# Designing a minibinder for a bacterial Rieske domain protein

The target was a Rieske domain-containing protein from bacteria.

Target sequence: MTRHVVATVDQIPPGQRLLVTLAGREIGIFNIAGEYFAVGNRCPHNGASLCKGRVVGLVEASEPGSYQFSRRGEFVRCPWHGWEFDLRTGKSRCEPDRTKVRSYDLKVEPGGALTDDTLRAETFSVSVEQQYVVVEI

Starting minibinder sequence: GKEEELKEAIQIAVYKYIYEFGDEEGLSDEELEELKNNKKIMKELVKMGKEIYYKKKEDLKGYSLQMLVHFIYKGIEREYYEYFENQ

Here is the predicted structure of the unmutated complex.
């Protein structure tokens, strides 16, 4: 497992995303209200780029006749056929046990906590006080 | 039964469209509530959902609740835009 420093937290503001390639894999990094999640970018249905999709929420029945909207921005909708994937887990809305994208371990770490032994930060200088998005593959 | 599941799928798809429309348009909570309480709009959306389902009923056999919601929502999204733009 290799740890990749992919961005500062400021480079992915709330509600935004970043598409990166790490170890030959396309990974979408999404900021959901200050929490970061990393999922495989390719829709398993047809190979569309999920990072080109719209982020949406969830509508559920709390009881018959009562419907509520929640988890705004926590699902990404595939731009081709509209399959929605939970950004926290990678699971599809329609077939959560069968159809999913890979979910990658991600941490937000201050620059002073990063070690160089297992770290890849090839494209920028690391500042001790800055907060970084770190993805493990 | 089947009729209750269909009713639920249609309702979820209609509310999904309404909430996503409100989100895209930047509606306030008050504006969204007015939209949700608009009987004419809600009845038309439910009618569209039923028509979308019944046009493809045989193709939708065996679909889970979430698959029905997905299918109906996509139909509403396509057809409702055309309907509203022409009113």
């Amino acid at each position: 497992m290799t740890r990749h420093v992919v961005a500062t937290v400021d480079q992915i503001p709330p509600g935004q995303r970043l598409l990166v390639t790490l170890a030959g894999r396309e990974i979408g990094i999404f900021n959901i209200a200050g929490e970061y999640f990393a999922v495989g970018n390719r829709c398993p249905h047809n190979g569309a780029s999920l990072c080109k999709g719209r982020v949406v929420g969830l509508v559920e029945a709390s009881e018959p006749g009562s419907y509520q909207f929640s988890r705004r921005g926590e699902f990404v909708r595939c731009p081709w056929h509209g399959w929605e994937f939970d950004l926290r887990t990678g699971k599809s809305r329609c077939e959560p046990d069968r159809t999913k994208v890979r979910s990658y371990d991600l941490k937000v770490e201050p620059g002073g906590a990063l070690t160089d032994d297992t770290l890849r930060a090839e494209t920028f200088s690391v500042s001790v006080e800055q907060q970084y998005v770190v993805v493990e593959i | 039964g089947k009729e209750e599941e269909l009713k639920e799928a249609i309702q979820i798809a209609v509310y999904k469209y309404i909430y996503e429309f409100g989100d895209e348009e930047g509606l306030s909570d008050e504006e969204l509530e007015e939209l949700k309480n608009n009987k004419k709009i809600m009845k038309e959306l439910v009618k569209m959902g039923k028509e979308i389902y019944y046009k493809k009923k045989e193709d939708l056999k065996g679909y889970s609740l979430q698959m029905l919601v997905h299918f109906i929502y996509k139909g509403i999204e396509r057809e409702y835009y055309e309907y509203f733009e022409n009113q």

All structures and outcomes here were computed, with each verdict resting on a predicted interface rather than a laboratory measurement.

## Helix 4 beside the target's Arg93

The first candidate changed binder glutamine 66 to asparagine. Gln66 had packed against the target's Arg93 and hydrogen-bonded to it. The mutation was expected to help, and it became the baseline. Asn66 kept the packing but bonded to the arginine's backbone, perhaps a steadier partner for a short amide than a flexible side chain.

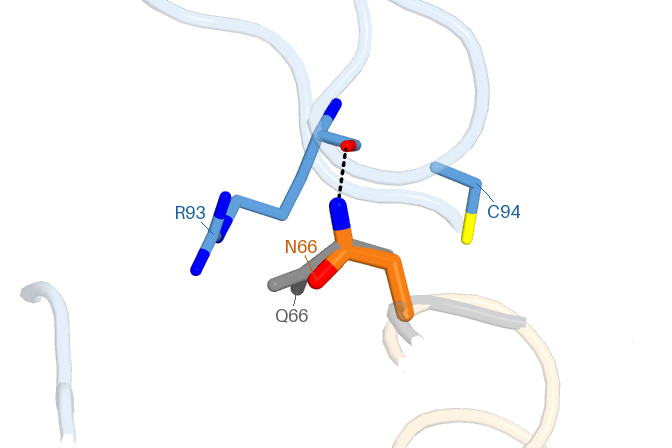
Glutamine 66 to asparagine near Arg93 and Cys94, with the old side chain in gray, the new one in orange and target residues in blue. Only one of the repeated predictions is pictured each time, with dashes for its possible hydrogen bonds; only those that persist from model to model count as bonds in the text.

## Helix 1 and the patch around Arg54

Next came glutamate 20 to aspartate. The binder's Glu20 had lain against the target's Val56, near Glu84, with a salt bridge to Arg77 and a backbone hydrogen bond with Arg54. This candidate scored below the baseline. Asp20 bonded to the backbone of target Gly57 but lost both arginine links. In this setting, the shorter acid apparently missed Arg77 while still facing repulsion from Glu84.

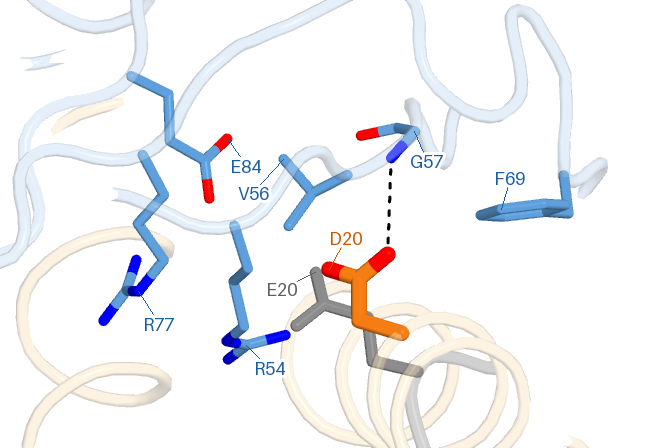
Glutamate 20 to aspartate among target residues including Arg54, Val56, Arg77 and Glu84.

Changing binder glutamate 24 to isoleucine replaced a residue that had formed a salt bridge with the target's Arg54. Predicted binding was essentially unchanged, and Glu24 stayed. Ile24 packed against Arg54, so nonpolar contact may have made up for the missing charge pair.

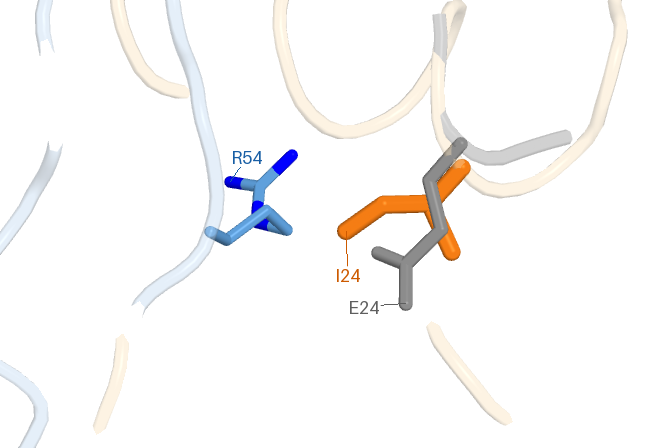
Glutamate 24 to isoleucine beside the target's Arg54.

One candidate combined glutamine 11 to arginine, glutamate 20 to tyrosine and glutamate 24 to histidine. Gln11 had rested on the target's Tyr67, and the glutamates had paired with its Arg77 and Arg54. The set was expected to hurt. Arg11 stayed on Tyr67 and His24 lay against Arg54, while Tyr20 packed on the target's Val56, Phe69 and Glu84 and gained hydrogen bonds. Both salt bridges disappeared, however, as did one between binder Asp23 and target Arg72. Lost charge pairing was a plausible cause, though no single mutation could be blamed.

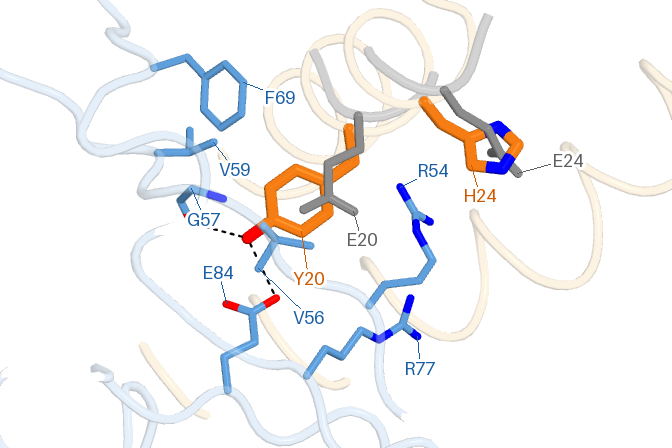
Glutamate 20 to tyrosine and glutamate 24 to histidine, with target residues including Arg54, Val56, Phe69 and Arg77.

Another brought together tyrosine 15 to leucine, glutamate 20 to leucine and asparagine 66 to tryptophan. The old residues had engaged the target's Tyr67, its Arg54 and Arg77 patch, and its Arg93, respectively. This binder was predicted to bind far more weakly. It could not be placed reliably on the target, so there were no contacts to explain the loss.

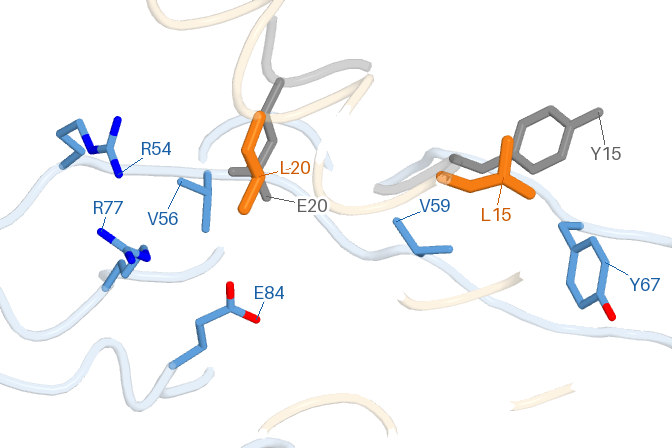
Glutamate 20 to leucine and tyrosine 15 to leucine, with target residues including Tyr67, Arg54 and Arg77.

## Helix 4 against Arg77

The mutation of tyrosine 73 to phenylalanine removed a hydroxyl from a binder ring that had both packed on and hydrogen-bonded to the target's Arg77. It scored above the baseline and was carried forward. Phe73 kept the packing alone. An aromatic face suits arginine, and the hydroxyl's bond may not have repaid the cost of shedding water.

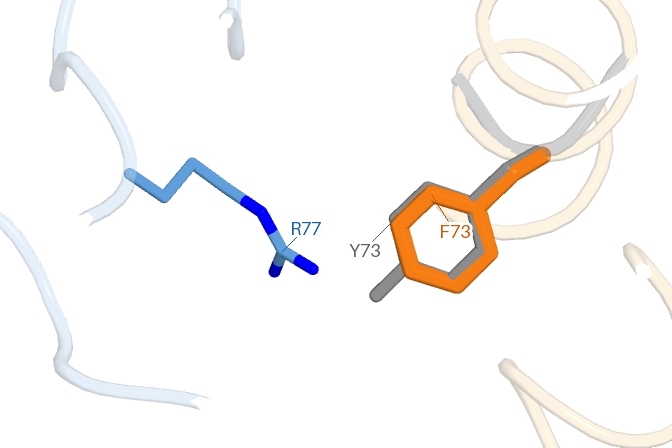
Tyrosine 73 to phenylalanine against the target's Arg77.

## Along helix 1, from Ala61 to Arg72

Binder glutamate 8 to phenylalanine altered a residue that had only grazed the target's Ala61. Weaker binding was predicted. Phe8 did pack on Ala61, so the contacts offered no clear explanation.

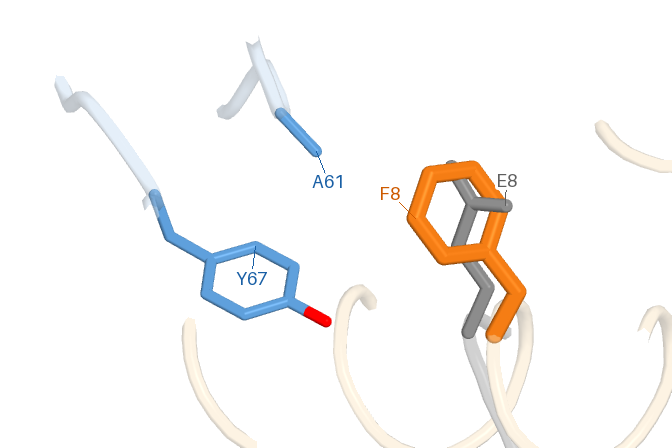
Glutamate 8 to phenylalanine near the target's Ala61 and Tyr67.

Farther along, aspartate 23 to asparagine neutralized a binder residue that had lain against the target's Arg72 in a salt bridge. The candidate scored far below the baseline. Asn23 managed only a hydrogen bond to Arg72, and binder Lys74 lost its bond to the backbone of target His81. Since the two side chains are so similar in shape, the charge was probably what mattered.

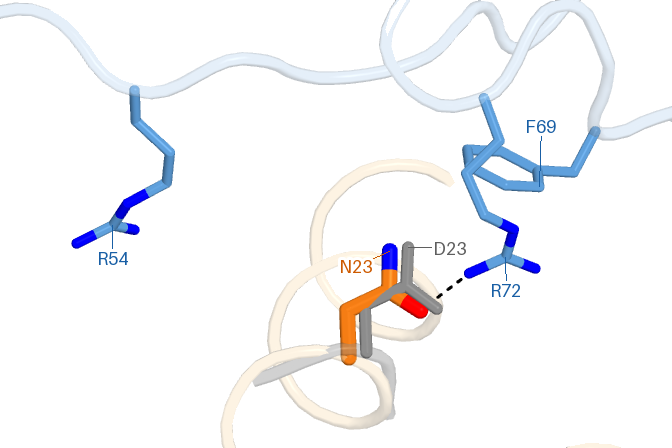
Aspartate 23 to asparagine, with the target's Arg54, Phe69 and Arg72.

With glutamine 11 to leucine, the binder exchanged a side chain that had packed on the target's Tyr67. The result scored level with the baseline and was not kept. Leu11 made the same contact, suggesting that greater hydrophobicity added little there.

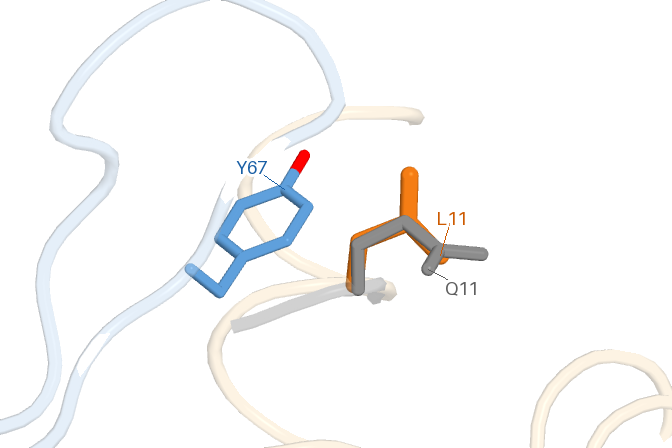
Glutamine 11 to leucine beside the target's Tyr67.

The following candidate joined glutamine 11 to glutamate, isoleucine 12 to phenylalanine and glutamate 20 to aspartate. Gln11 had touched the target's Tyr67, Ile12 its Val59 and Tyr67, and Glu20 its Arg54, Val56 and Arg77. Predicted to bind more tightly, this became the baseline with all three mutations.

Glu11 hydrogen-bonded to the target's Tyr67 and Gly65 backbone, and Phe12 extended the packing to Glu60 and Ala61. Binder Tyr19 gained contact with Val59 and Tyr67. Asp20, unfavorable alone earlier, now formed salt bridges with both Arg54 and Arg77. Its fit seemed to depend on the surrounding residues, although this candidate could not apportion the credit.

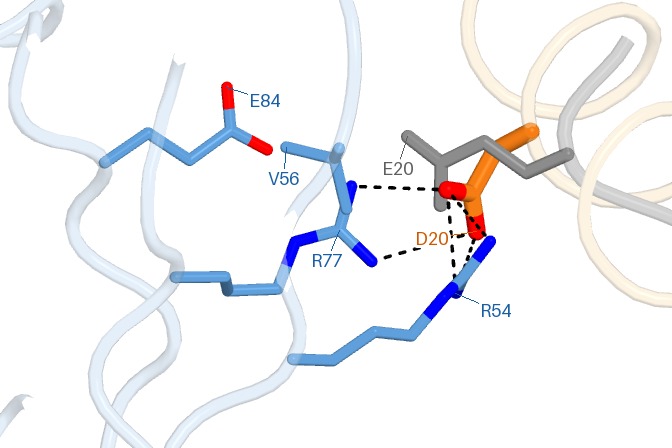
Glutamate 20 to aspartate, with the target's Arg54, Val56, Arg77 and Glu84.

Reverting phenylalanine 12 to isoleucine took away the binder ring that had covered the target's Val59, Glu60, Ala61 and Tyr67. That was expected to hurt, so Phe12 remained. Ile12 reached only Val59 and Tyr67, and the binder's Glu11 and Tyr19 lost their bonds to the target backbone. This isolated a benefit of Phe12, probably from covering more surface and seating its neighbors better.

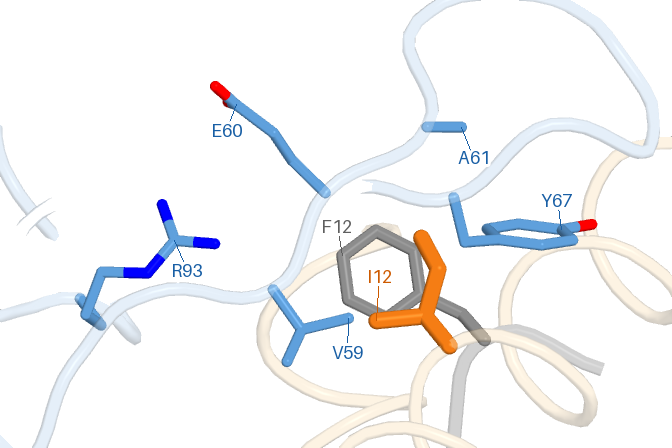
Phenylalanine 12 to isoleucine, with target residues including Val59, Glu60, Ala61 and Tyr67.

## The surface around His81 and Glu84

On helix 4, histidine 70 to asparagine replaced a ring that had packed on the target's Gly82, Trp83 and Cys94 and bonded to the backbone of its His81. No real change in binding was predicted, and His70 stayed. Asn70 preserved the hydrogen bond and the Cys94 contact, hinting that the ring's extra packing was dispensable.

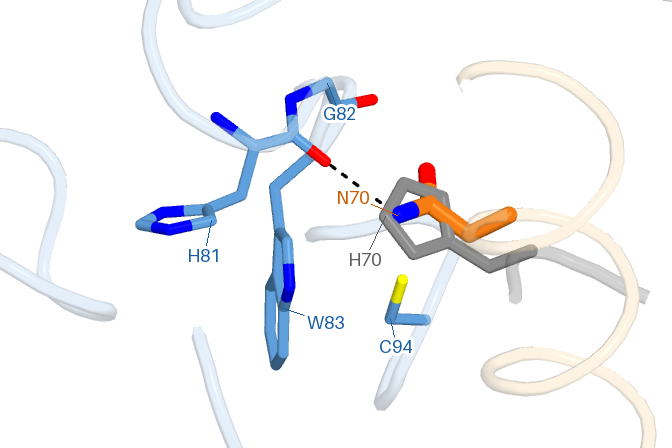
Histidine 70 to asparagine, with the target's His81, Gly82, Trp83 and Cys94.

On helix 1, lysine 16 to glutamate reversed a charge. Lys16 had packed on the target's Val59 and paired with its Glu84, while lying close to the positive Arg77 and Arg93. The mutant was predicted to bind much more weakly. Glu16 kept Val59 and gained a salt bridge with Arg93, but now sat near the negative Glu84. Attraction to Glu84 seemingly counted for more than accommodating the arginines.

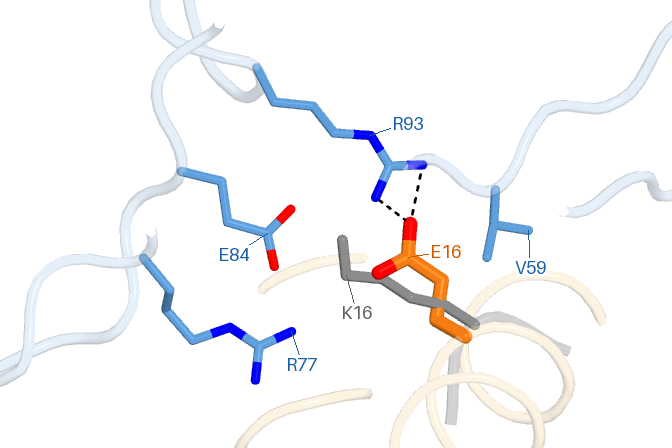
Lysine 16 to glutamate among the target's Val59, Arg77, Glu84 and Arg93.

## Contacts on both helices

Phenylalanine 12 to glutamate, tyrosine 15 to glutamine and phenylalanine 73 to leucine were made together. These binder rings had lain, respectively, across the target's Val59 to Ala61 strand and Tyr67, on Tyr67, and on Arg77. The combination scored far below the baseline. The binder shifted position, with Glu12 and Gln15 packing only on Tyr67 and Leu73 still on Arg77. Hydrogen bonds from its Glu11 and Tyr19 vanished. The rings may collectively have held the binder in register, but their separate shares were unresolved.

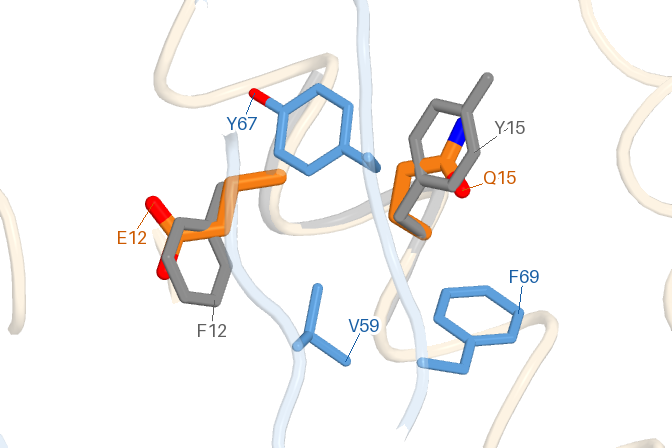
Phenylalanine 12 to glutamate and tyrosine 15 to glutamine near the target's Val59, Tyr67 and Phe69, with the old binder laid onto the new pose.

A further candidate carried glutamate 8 to aspartate, phenylalanine 73 to tyrosine and lysine 74 to isoleucine. Glu8 had brushed the target's Tyr67, Phe73 had packed on its Arg77, and Lys74 on its Gly82. Together they were expected to hurt. Asp8 and Ile74 made only glancing contacts, Tyr73 traded packing for a hydrogen bond to Arg77, and binder Asp20 lost its links to target Arg54. This agreed with the earlier preference for Phe73, without isolating it.

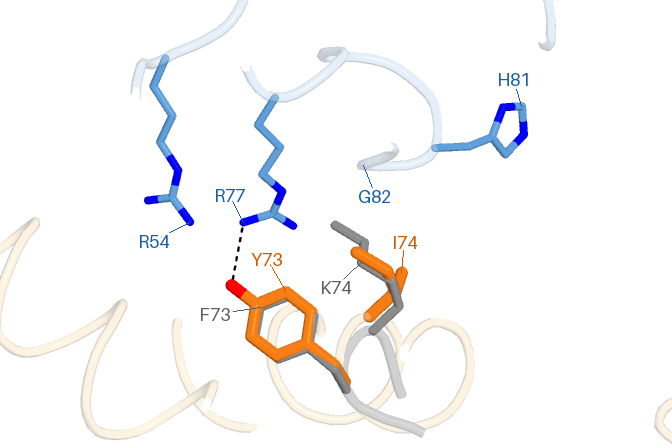
Phenylalanine 73 to tyrosine and lysine 74 to isoleucine, with the target's Arg54, Arg77, His81 and Gly82.

Binder lysine 74 to methionine, made alone, changed the side chain resting on the target's Gly82. It scored about even with the baseline and was set aside. Met74 packed there too, so the positive charge appeared unnecessary.

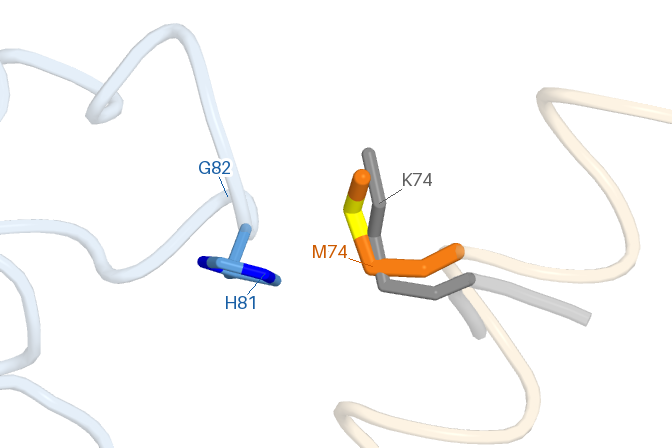
Lysine 74 to methionine beside the target's His81 and Gly82.

## Helix 1 around Phe69

The binder's tyrosine 19 to phenylalanine affected a ring that had spanned the target's Val59, Tyr67, Gln68 and Phe69 and bonded to the Tyr67 backbone. The mutation was expected neither to help nor to hurt, and Tyr19 was retained. Phe19 kept all the packing without the bond, implying that the hydroxyl added little.

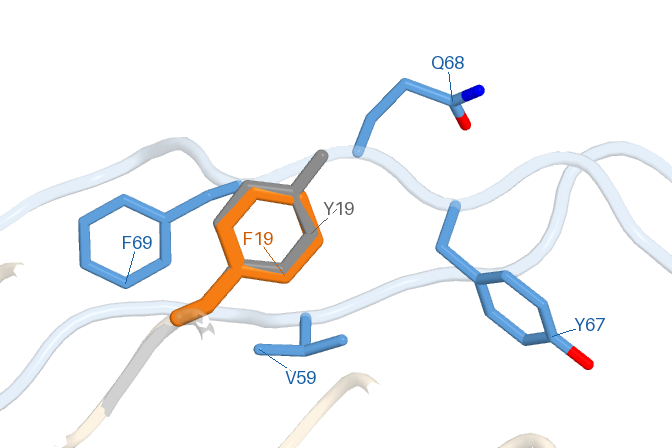
Tyrosine 19 to phenylalanine, with the target's Val59, Tyr67, Gln68 and Phe69.

Aspartate 23 to leucine replaced a binder acid that by now paired with the target's Arg54 and Arg72 and packed on Phe69 and Arg72. Far weaker binding was predicted. Leu23 held only Phe69. As with asparagine, the loss of negative charge was the likely cause.

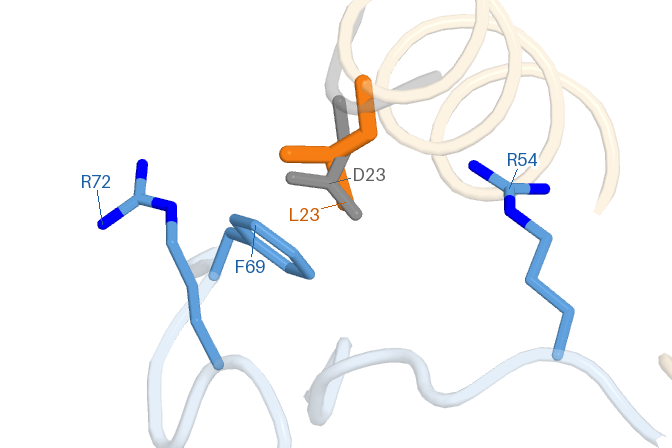
Aspartate 23 to leucine among the target's Arg54, Phe69 and Arg72.

## What the target wants from a binder

The best design carried Glu11, Phe12, Asp20, Asn66 and Phe73. It scored far above the start, with a confidently predicted interface.

Final sequence: GKEEELKEAIEFAVYKYIYDFGDEEGLSDEELEELKNNKKIMKELVKMGKEIYYKKKEDLKGYSLNMLVHFIFKGIEREYYEYFENQ

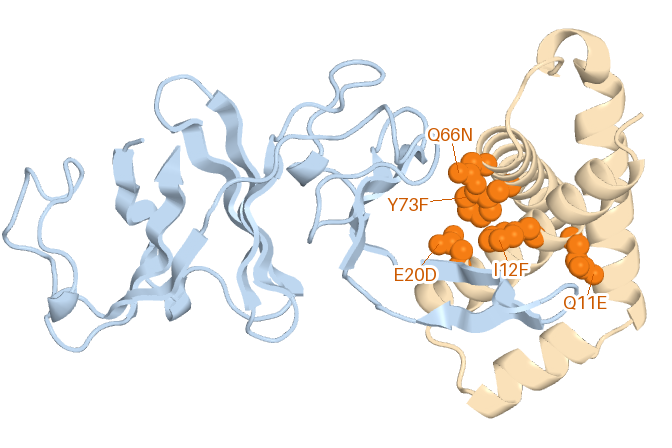
The final complex, with the target in pale blue, the binder in pale orange and side chains that differ from the start as orange spheres.

The predictions favored complementary charges on binder helix 1, above all Asp23 facing the target's Arg72 and Lys16 facing its Glu84. An acid at position 20 suited the target's Arg54 and Arg77, with aspartate succeeding only alongside Glu11 and Phe12.

They also favored aromatic packing, with the binder's Phe12, Tyr15 and either tyrosine or phenylalanine at 19 covering the target surface around Val59, Tyr67 and Phe69. Tyr15 was never changed alone, so its role was less certain. On helix 4, the preferences were Phe73 against target Arg77 and a short amide at 66 for the Arg93 backbone. Binder Met67 packed on target Trp83 and Cys94 but was never varied.

Binder positions 11, 24, 70 and 74 each tolerated a substitution. The predictions argued against neutralizing Asp23, reversing Lys16, shrinking Phe12, stripping several aromatic rings at once or placing phenylalanine at position 8.